The binder covers a mixed surface on its target: greasy patches on exposed strands and loops, ringed by charged side chains of both signs. The target is a Rieske domain-containing protein from Acidobacteriota, and the binder is a 67-residue minibinder. Rieske domains typically hold an iron-sulfur cluster. The effect of each edit is inferred from how a structure prediction model judges the interface, so structures and outcomes alike are computed, not measured.

Target sequence: MNNKQWIRVTAMQNIPLREGRSVNVAGREIAIFNLGDRVLAIDGRCPHQGGPLAEGIVTGSTVVCPLHAWKISLETGSITKPDENPACVATHRTRIESGIVLVEVPEASQEMEERPLSCREQNRARLSASPSSSPAL
Starting binder sequence: PSEIERIAREAVRRAERILGEPLEAELEDDGEDYYLVFVLEKYPKEWRELKRILLEANRRLSRLRRQ

Computed backbone of the complex, before any changes:
């Protein structure tokens, strides 16, 4: 048990295929996306200038930010266009329970660590420990 | 102009009419989809209407790629 919590956010049917929705999850703006076979979640603001990623164009497993057309991997949080971009968007684990999307986020008392992990370190740790979008739990 | 270009041009014209000013847009093919984005410096008050135009165009573009 880490300082993480699962928050119920919306019914999966409320997110049309290949669209995103902005949700507030424990004070964080999160963008969630229905890819058909899975729902993926990332922080809701593009690292460039705060573009609302939930309003972006979904193609494959990426989203294209509506403001400056940066492409962000929904799986890794990496910027895939422009190439070689060090920016990162935090990803969050998801699961579906009885048709409801749940998102894992830090608890409010959270990041009191002396050196909190960077966005890239957090995303890497999430992938190593447990895959996101596991089928319903 | 191709069907893809026609769809994109019409969407841009509609969006420009709403904004009252020229609009930068990019039409791309990433191997998964043909897609259109509006390149904006800031979130306009008309974004809801622009989003409707953009989603409609992208549904049509996606059908062309996926059929």
């Amino acid at each position: 048990m880490n300082n993480k919590q699962w928050i119920r956010v919306t019914a999966m049917q409320n997110i049309p295929l290949r669209e995103g929705r902005s949700v507030n999850v424990a004070g964080r703006e999160i963008a969630i996306f229905n890819l058909g076979d899975r729902v993926l979640a990332i922080d809701g603001r593009c690292p460039h200038q705060g573009g609302p990623l939930a309003e972006g164009i979904v193609t494959g497993s990426t989203v294209v930010c509506p403001l400056h057309a940066w492409k962000i991997s929904l799986e890794t949080g990496s910027i895939t266009k422009p190439d070689e971009n060090p920016a990162c968007v935090a990803t969050h684990r998801t699961r579906i329970e009885s048709g409801i999307v749940l998102v894992e986020v830090p608890e409010a008392s959270q990041e009191m660590e002396e050196r909190p992990l960077s966005c890239r370190e957090q995303n890497r740790a999430r992938l190593s420990a447990s895959p996101s979008s596991s089928p319903a739990l | 102009p191709s069907e893809i270009e026609r769809i994109a041009r019409e969407a841009v014209r509609r969006a420009e009419r709403i904004l009252g000013e020229p609009l930068e847009a990019e039409l791309e093919d990433d191997g998964e989809d043909y897609y259109l984005v509006f390149v904006l410096e800031k979130y306009p008050k008309e974004w809801r209407e622009l989003k409707r135009i953009l989603l409609e165009a992208n549904r049509r573009l996606s059908r062309l790629r996926r059929q």

In the starting model, binder acids face target bases: E28 pairs with K81, D30 with K71 and D33 with R18. D30 and D33 also hydrogen-bond to target T59. Binder Y35 and V37 lie against target V64, and L40 meets target L67 and H68 in a loop. Along the binder's second helix, W47 rests on target E55 and P66, K51 pairs with E55, L54 covers I57 and R59 pairs with E19. Edits are tried one step at a time on the current lead, and only a predicted improvement is carried forward.

Would R66H hurt how this binder sticks to the target? No, the prediction shows no real effect, and the current lead stays as it is. Binder R66 sits late in the second helix, near target R18, which carries the same charge. H66 makes no steady contact. An arginine with only a like-charged neighbor probably had little to lose.

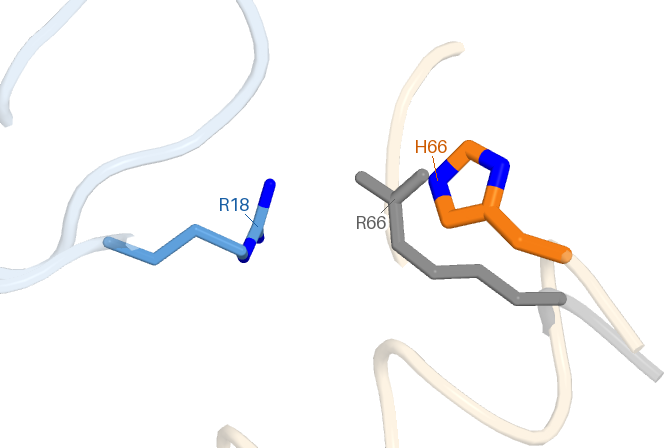
R66H in the binder, with the old side chain in gray, the new one in orange and target residue R18 in blue. In every panel, a dashed line is a polar contact in that particular model; the text counts only contacts that most of the models share.

Is binding to the target preserved in the L40P variant? Yes, essentially preserved, by prediction, though the lead is not replaced. Binder L40 lies in a loop, packing on target L67 and sharing backbone hydrogen bonds with L67 and H68. P40 keeps a backbone link to H68 but loses the packing. Contacts shift elsewhere too: binder E26 reaches K81, while D30 lets go of K71. These gains and losses may roughly cancel.

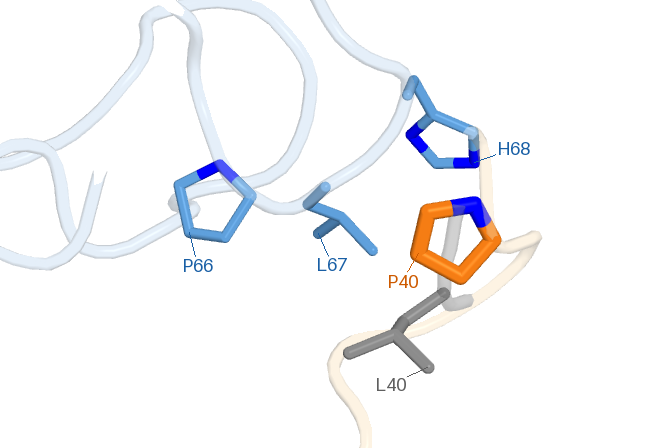
L40P in the binder, beside target residues P66, L67 and H68.

Is binding to the target enhanced by the D33F variant? No, it is predicted to be diminished, so D33 stays. In the lead, this loop aspartate forms a salt bridge with target R18 and a hydrogen bond with T59. The model cannot place F33 with confidence. Phenylalanine has neither charge nor polarity to offer R18 and T59, which likely explains the loss.

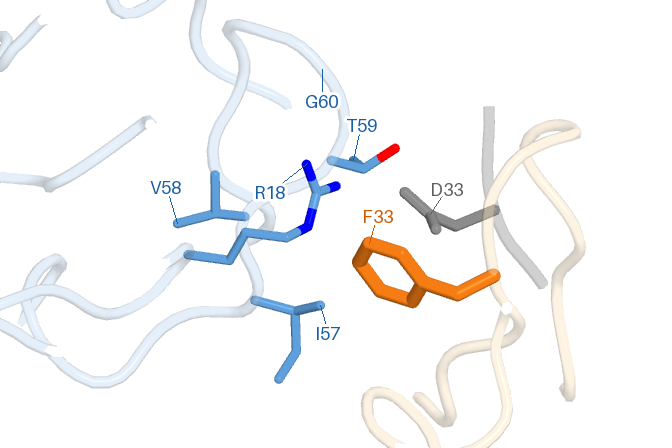
D33F in the binder, with target residues R18, I57, V58, T59 and G60.

Relative to the current lead, is the K42L variant a tighter or a looser binder of the target? Neither; predicted affinity matches the lead, which stands. Binder K42 sits in a loop and only grazes target L67, and L42 finds no steady contact at all. With so little resting on this side chain, a swap from charged to greasy probably changes little.

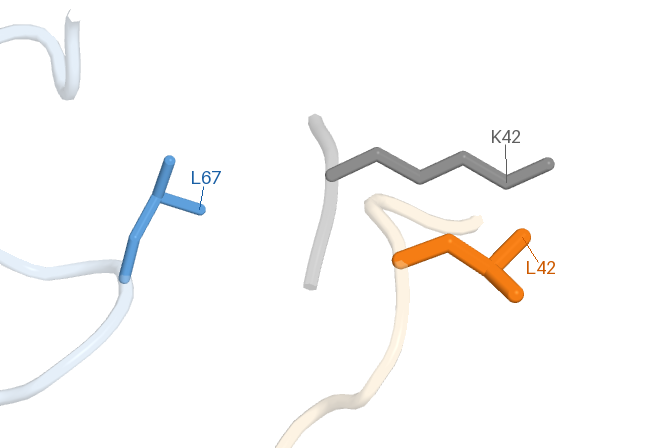
K42L in the binder, near target residue L67.

How does K51Y change affinity for the target? It probably leaves it unchanged, according to the model, and the lead keeps K51. This lysine, on the second helix, pairs with target E55 but also sits near the like-charged R21. Y51 gives up the salt bridge yet still lies against E55, and binder Y43 picks up a hydrogen bond to E55. That may make up for the lost charge pair.

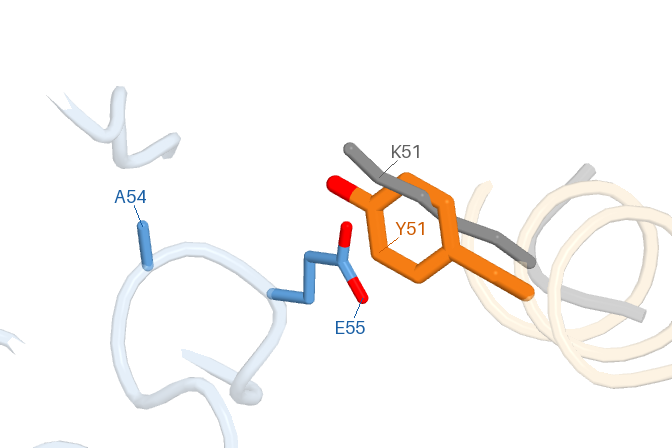
K51Y in the binder, with target residues A54 and E55.

Would N58A hurt how this binder sticks to the target? Yes, it's predicted to hurt, and N58 is retained. The asparagine sits on the second helix and makes only slight contact with target I57. A58 has no confidently modelled position. So slight a contact doesn't explain the drop, and the cause remains open.

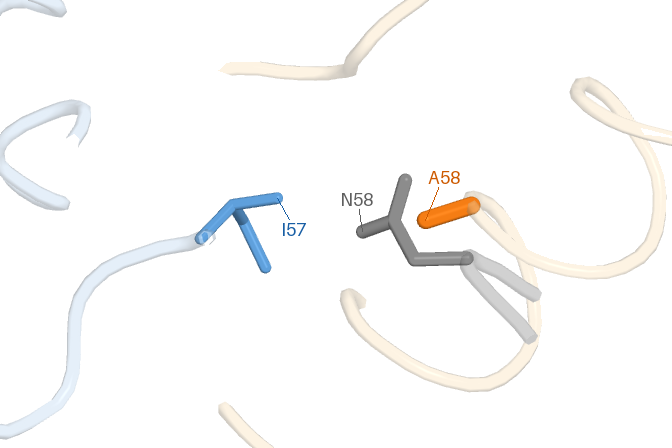
N58A in the binder, near target residue I57.

Is binding to the target preserved in the variant carrying E28K and E32K together? No, it's sharply reduced in the prediction, and both edits are dropped. Binder E28, on the first strand, forms a salt bridge with target K81, while E32, in the following loop, rests on G60. Neither new lysine is placed confidently. Putting a positive charge opposite K81 likely causes repulsion, but the paired edits can't show how much each contributes.

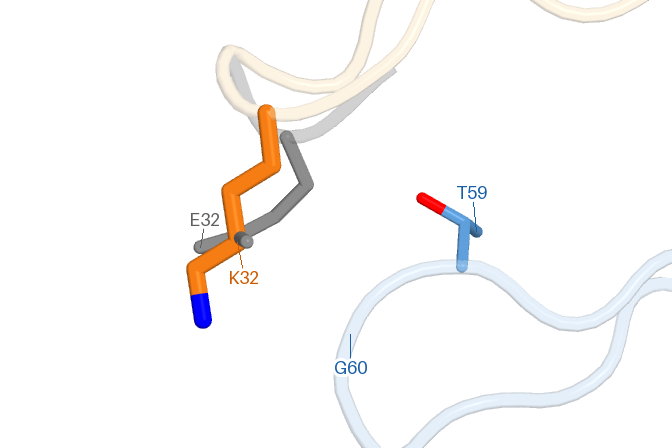
E32K in the binder, laid onto the earlier design's pose beside target residues T59 and G60.

Is binding to the target enhanced by the variant with V39I and E41T? No, it's essentially unaltered by prediction, so the lead remains. Both positions are in the loop that runs past target L67 and H68, and both touch the target only lightly. I39 and T41 do the same, with T41 also reaching Q49. Light contact traded for light contact fits a flat result.

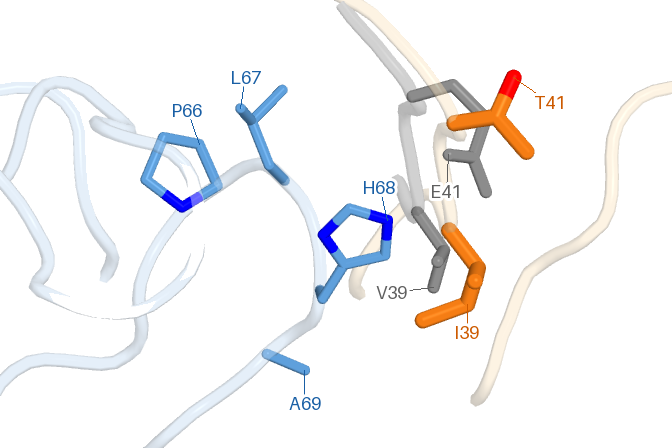
V39I and E41T in the binder, with target residues P66, L67, H68 and A69.

Relative to the current lead, is the variant with Y43Q and N58G a tighter or a looser binder of the target? Looser, the model predicts, and neither edit is kept. Binder Y43 is a loop residue whose ring packs on target P52, while N58 lightly touches I57. Neither Q43 nor G58 settles into a confident position. Losing an aromatic surface against proline may contribute, but the two edits came together, and N58 had already proved sensitive on its own.

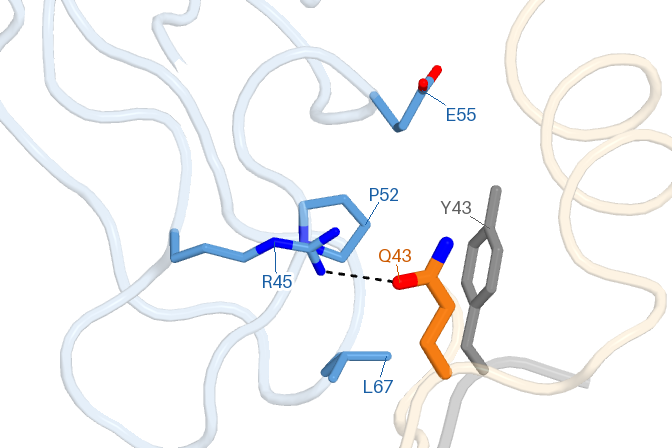
Y43Q in the binder, with target residues R45, P52, E55 and L67.

How does K51L change affinity for the target? It probably leaves it unchanged in the model's view, and the lead still carries K51. L51 loses the salt bridge with target E55 and keeps only a light touch. Binder W47 also loses its packing on E55, while Y35 gains contact with I57. As with tyrosine here, the charge pair seems dispensable by prediction.

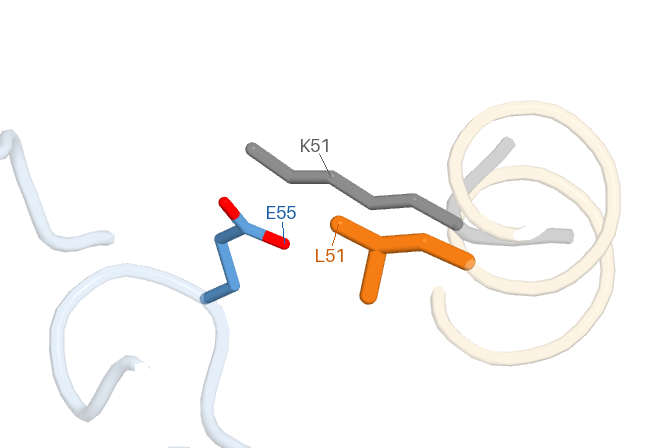
K51L in the binder, beside target residue E55.

Would K42Q hurt how this binder sticks to the target? No, the model expects no real effect, and the lead goes on unchanged. Q42 grazes target L67 just as K42 does. Removing the charge probably matters little because K42 had no opposite charge to pair with.

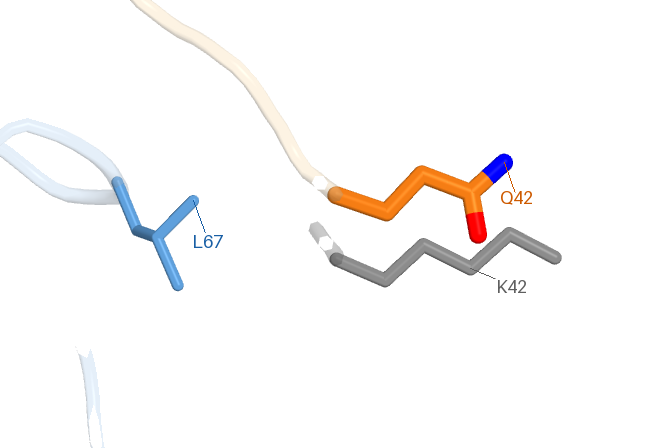
K42Q in the binder, near target residue L67.

Is binding to the target preserved in the L40A variant? Yes, essentially preserved, on the model's reading, with L40 remaining in the lead. The smaller A40 only brushes target L67 and H68, giving up the fuller packing and the backbone hydrogen bonds. The contacts alone would suggest a cost, so they don't explain why none appears.

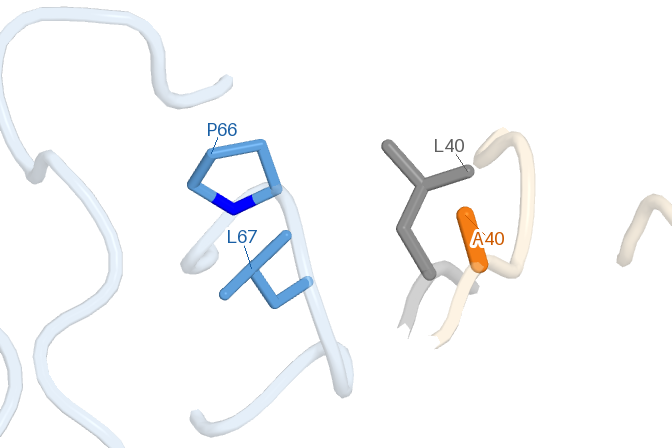
L40A in the binder, with target residues P66 and L67.

Is binding to the target enhanced by the variant with Y43M and L55R? Yes, it is predicted to be enhanced, and both edits enter the current lead. M43 still packs on target P52 and now also covers P66 and L67. On the second helix, L55 had no steady contact, whereas R55 forms a salt bridge with E19. Greasy contact and opposite charges both suit their surroundings, but the pair can't be split to give either one the credit.

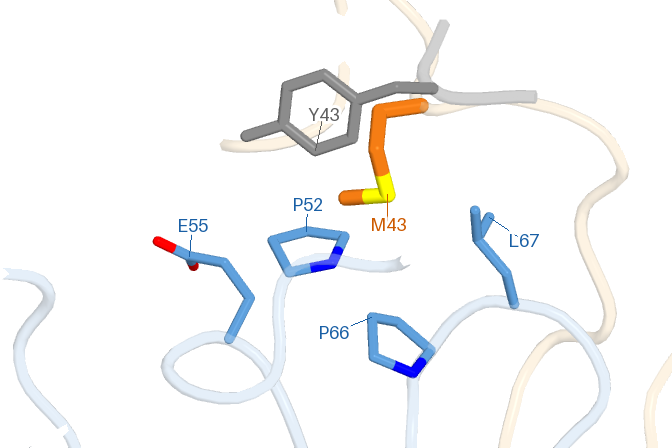
Y43M in the binder, with target residues P52, E55, P66 and L67.

Relative to the current lead, is the D30H variant a tighter or a looser binder of the target? Much looser, by prediction, and D30 stays. This loop aspartate forms a salt bridge with target K71 and a hydrogen bond with T59, while H30 makes no steady contact. Binder D33 also loses its links to R18 and T59. Losing the negative charge opposite K71 is a likely cause.

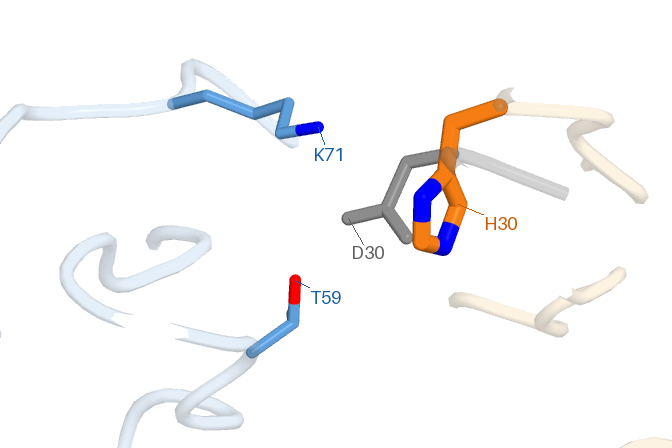
D30H in the binder, with target residues T59 and K71.

How does E26W change affinity for the target? It probably raises it, the model suggests, and W26 joins the lead. Binder E26, on the first strand, lightly touches target A69 and K81, and W26 lightly touches A69 alone. Elsewhere, binder L40 recovers its packing on L67 and its backbone hydrogen bond to H68. The direct contacts are too slight to account for the gain on their own.

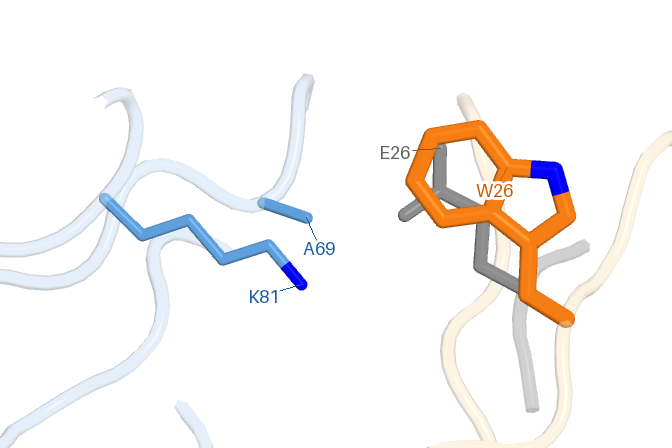
E26W in the binder, with target residues A69 and K81.

Would E32V hurt how this binder sticks to the target? No, likely no real effect in the prediction, so E32 remains. V32 trades the glutamate's packing on target G60 for a light touch on G60 and T59. The glutamate had no charged partner here, so its charge is probably not essential.

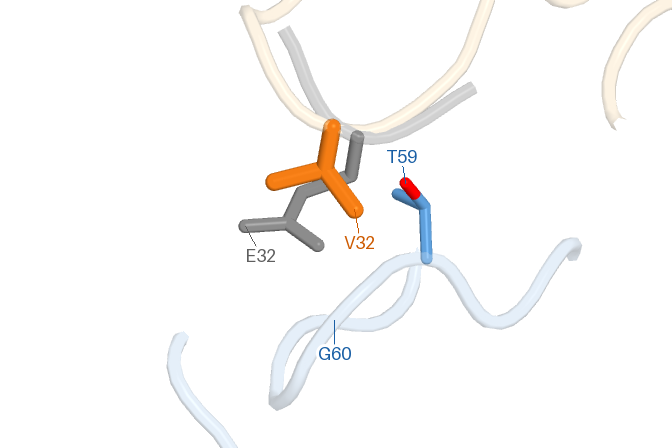
E32V in the binder, with target residues T59 and G60.

Is binding to the target preserved in the variant with L36A and F38Q? No, it's greatly reduced by prediction, and neither edit is kept. Both residues sit on the second strand, with L36 lightly touching target I57 and F38 touching P66 and L67. Q38 gains a hydrogen bond to the backbone of P66, yet binder D33 loses its links to R18 and T59. The loss of greasy bulk may disturb the binder itself, though the pair leaves each edit's share unknown.

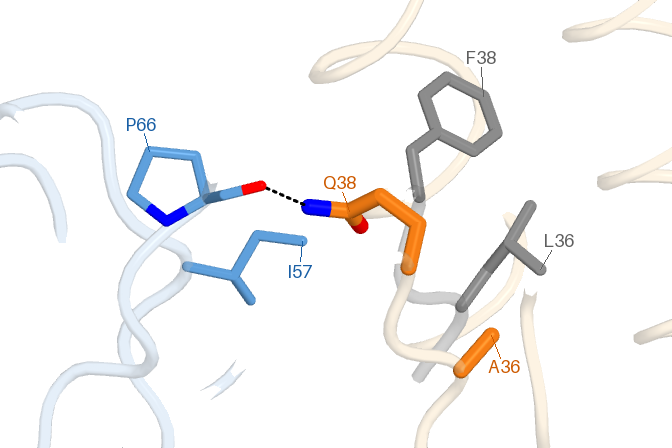
L36A and F38Q in the binder, with target residues I57 and P66.

Is binding to the target enhanced by the V37A variant? Yes, enhanced, the model predicts, and A37 is carried forward. Binder V37, on the second strand, lightly touches target I57 and A69. A37 touches both just as lightly and adds V64. That is a small change in contact, and it doesn't really explain the improvement.

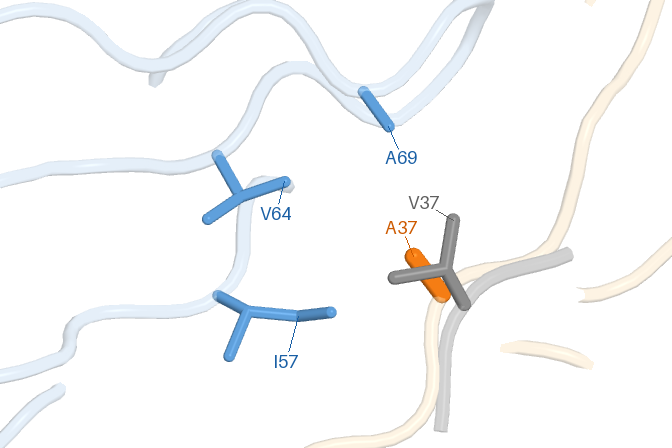
V37A in the binder, with target residues I57, V64 and A69.

This last variant is the overall best, combining Y43M, L55R, E26W and V37A, and it is predicted to be far better than the start.

Final binder sequence: PSEIERIAREAVRRAERILGEPLEAWLEDDGEDYYLAFVLEKMPKEWRELKRILREANRRLSRLRRQ

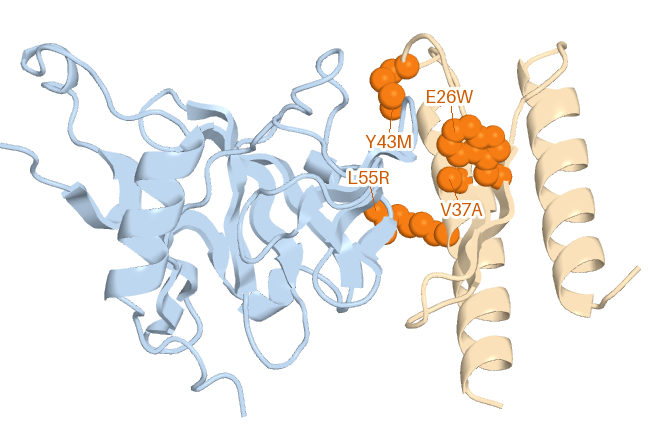
The whole final complex, with the target in pale blue, the binder in pale orange and the side chains that differ from the start as orange spheres.

What does this target want from a binder? The predictions favor acids facing its basic residues: D30 toward K71 and D33 toward R18, both also bonded to T59. Replacing either aspartate, with histidine at 30 or phenylalanine at 33, is predicted to cost binding. E28 opposite K81 fits the same pattern, although its reversal was tested only alongside E32K. At 32 itself, valine is tolerated, so a negative charge seems unnecessary there.

Around P52, P66 and L67, a greasy side chain such as M43 looks suitable, and a basic one such as R55 suits E19, with the caveat that these two arrived together. A tryptophan at 26, which packs on A69 in the final model, and a small alanine at 37 are each favored individually. Positions 40, 42, 51 and 66 tolerate the changes tried. The predictions advise against disturbing N58, for reasons the contacts don't reveal, and against trimming L36 and F38 together.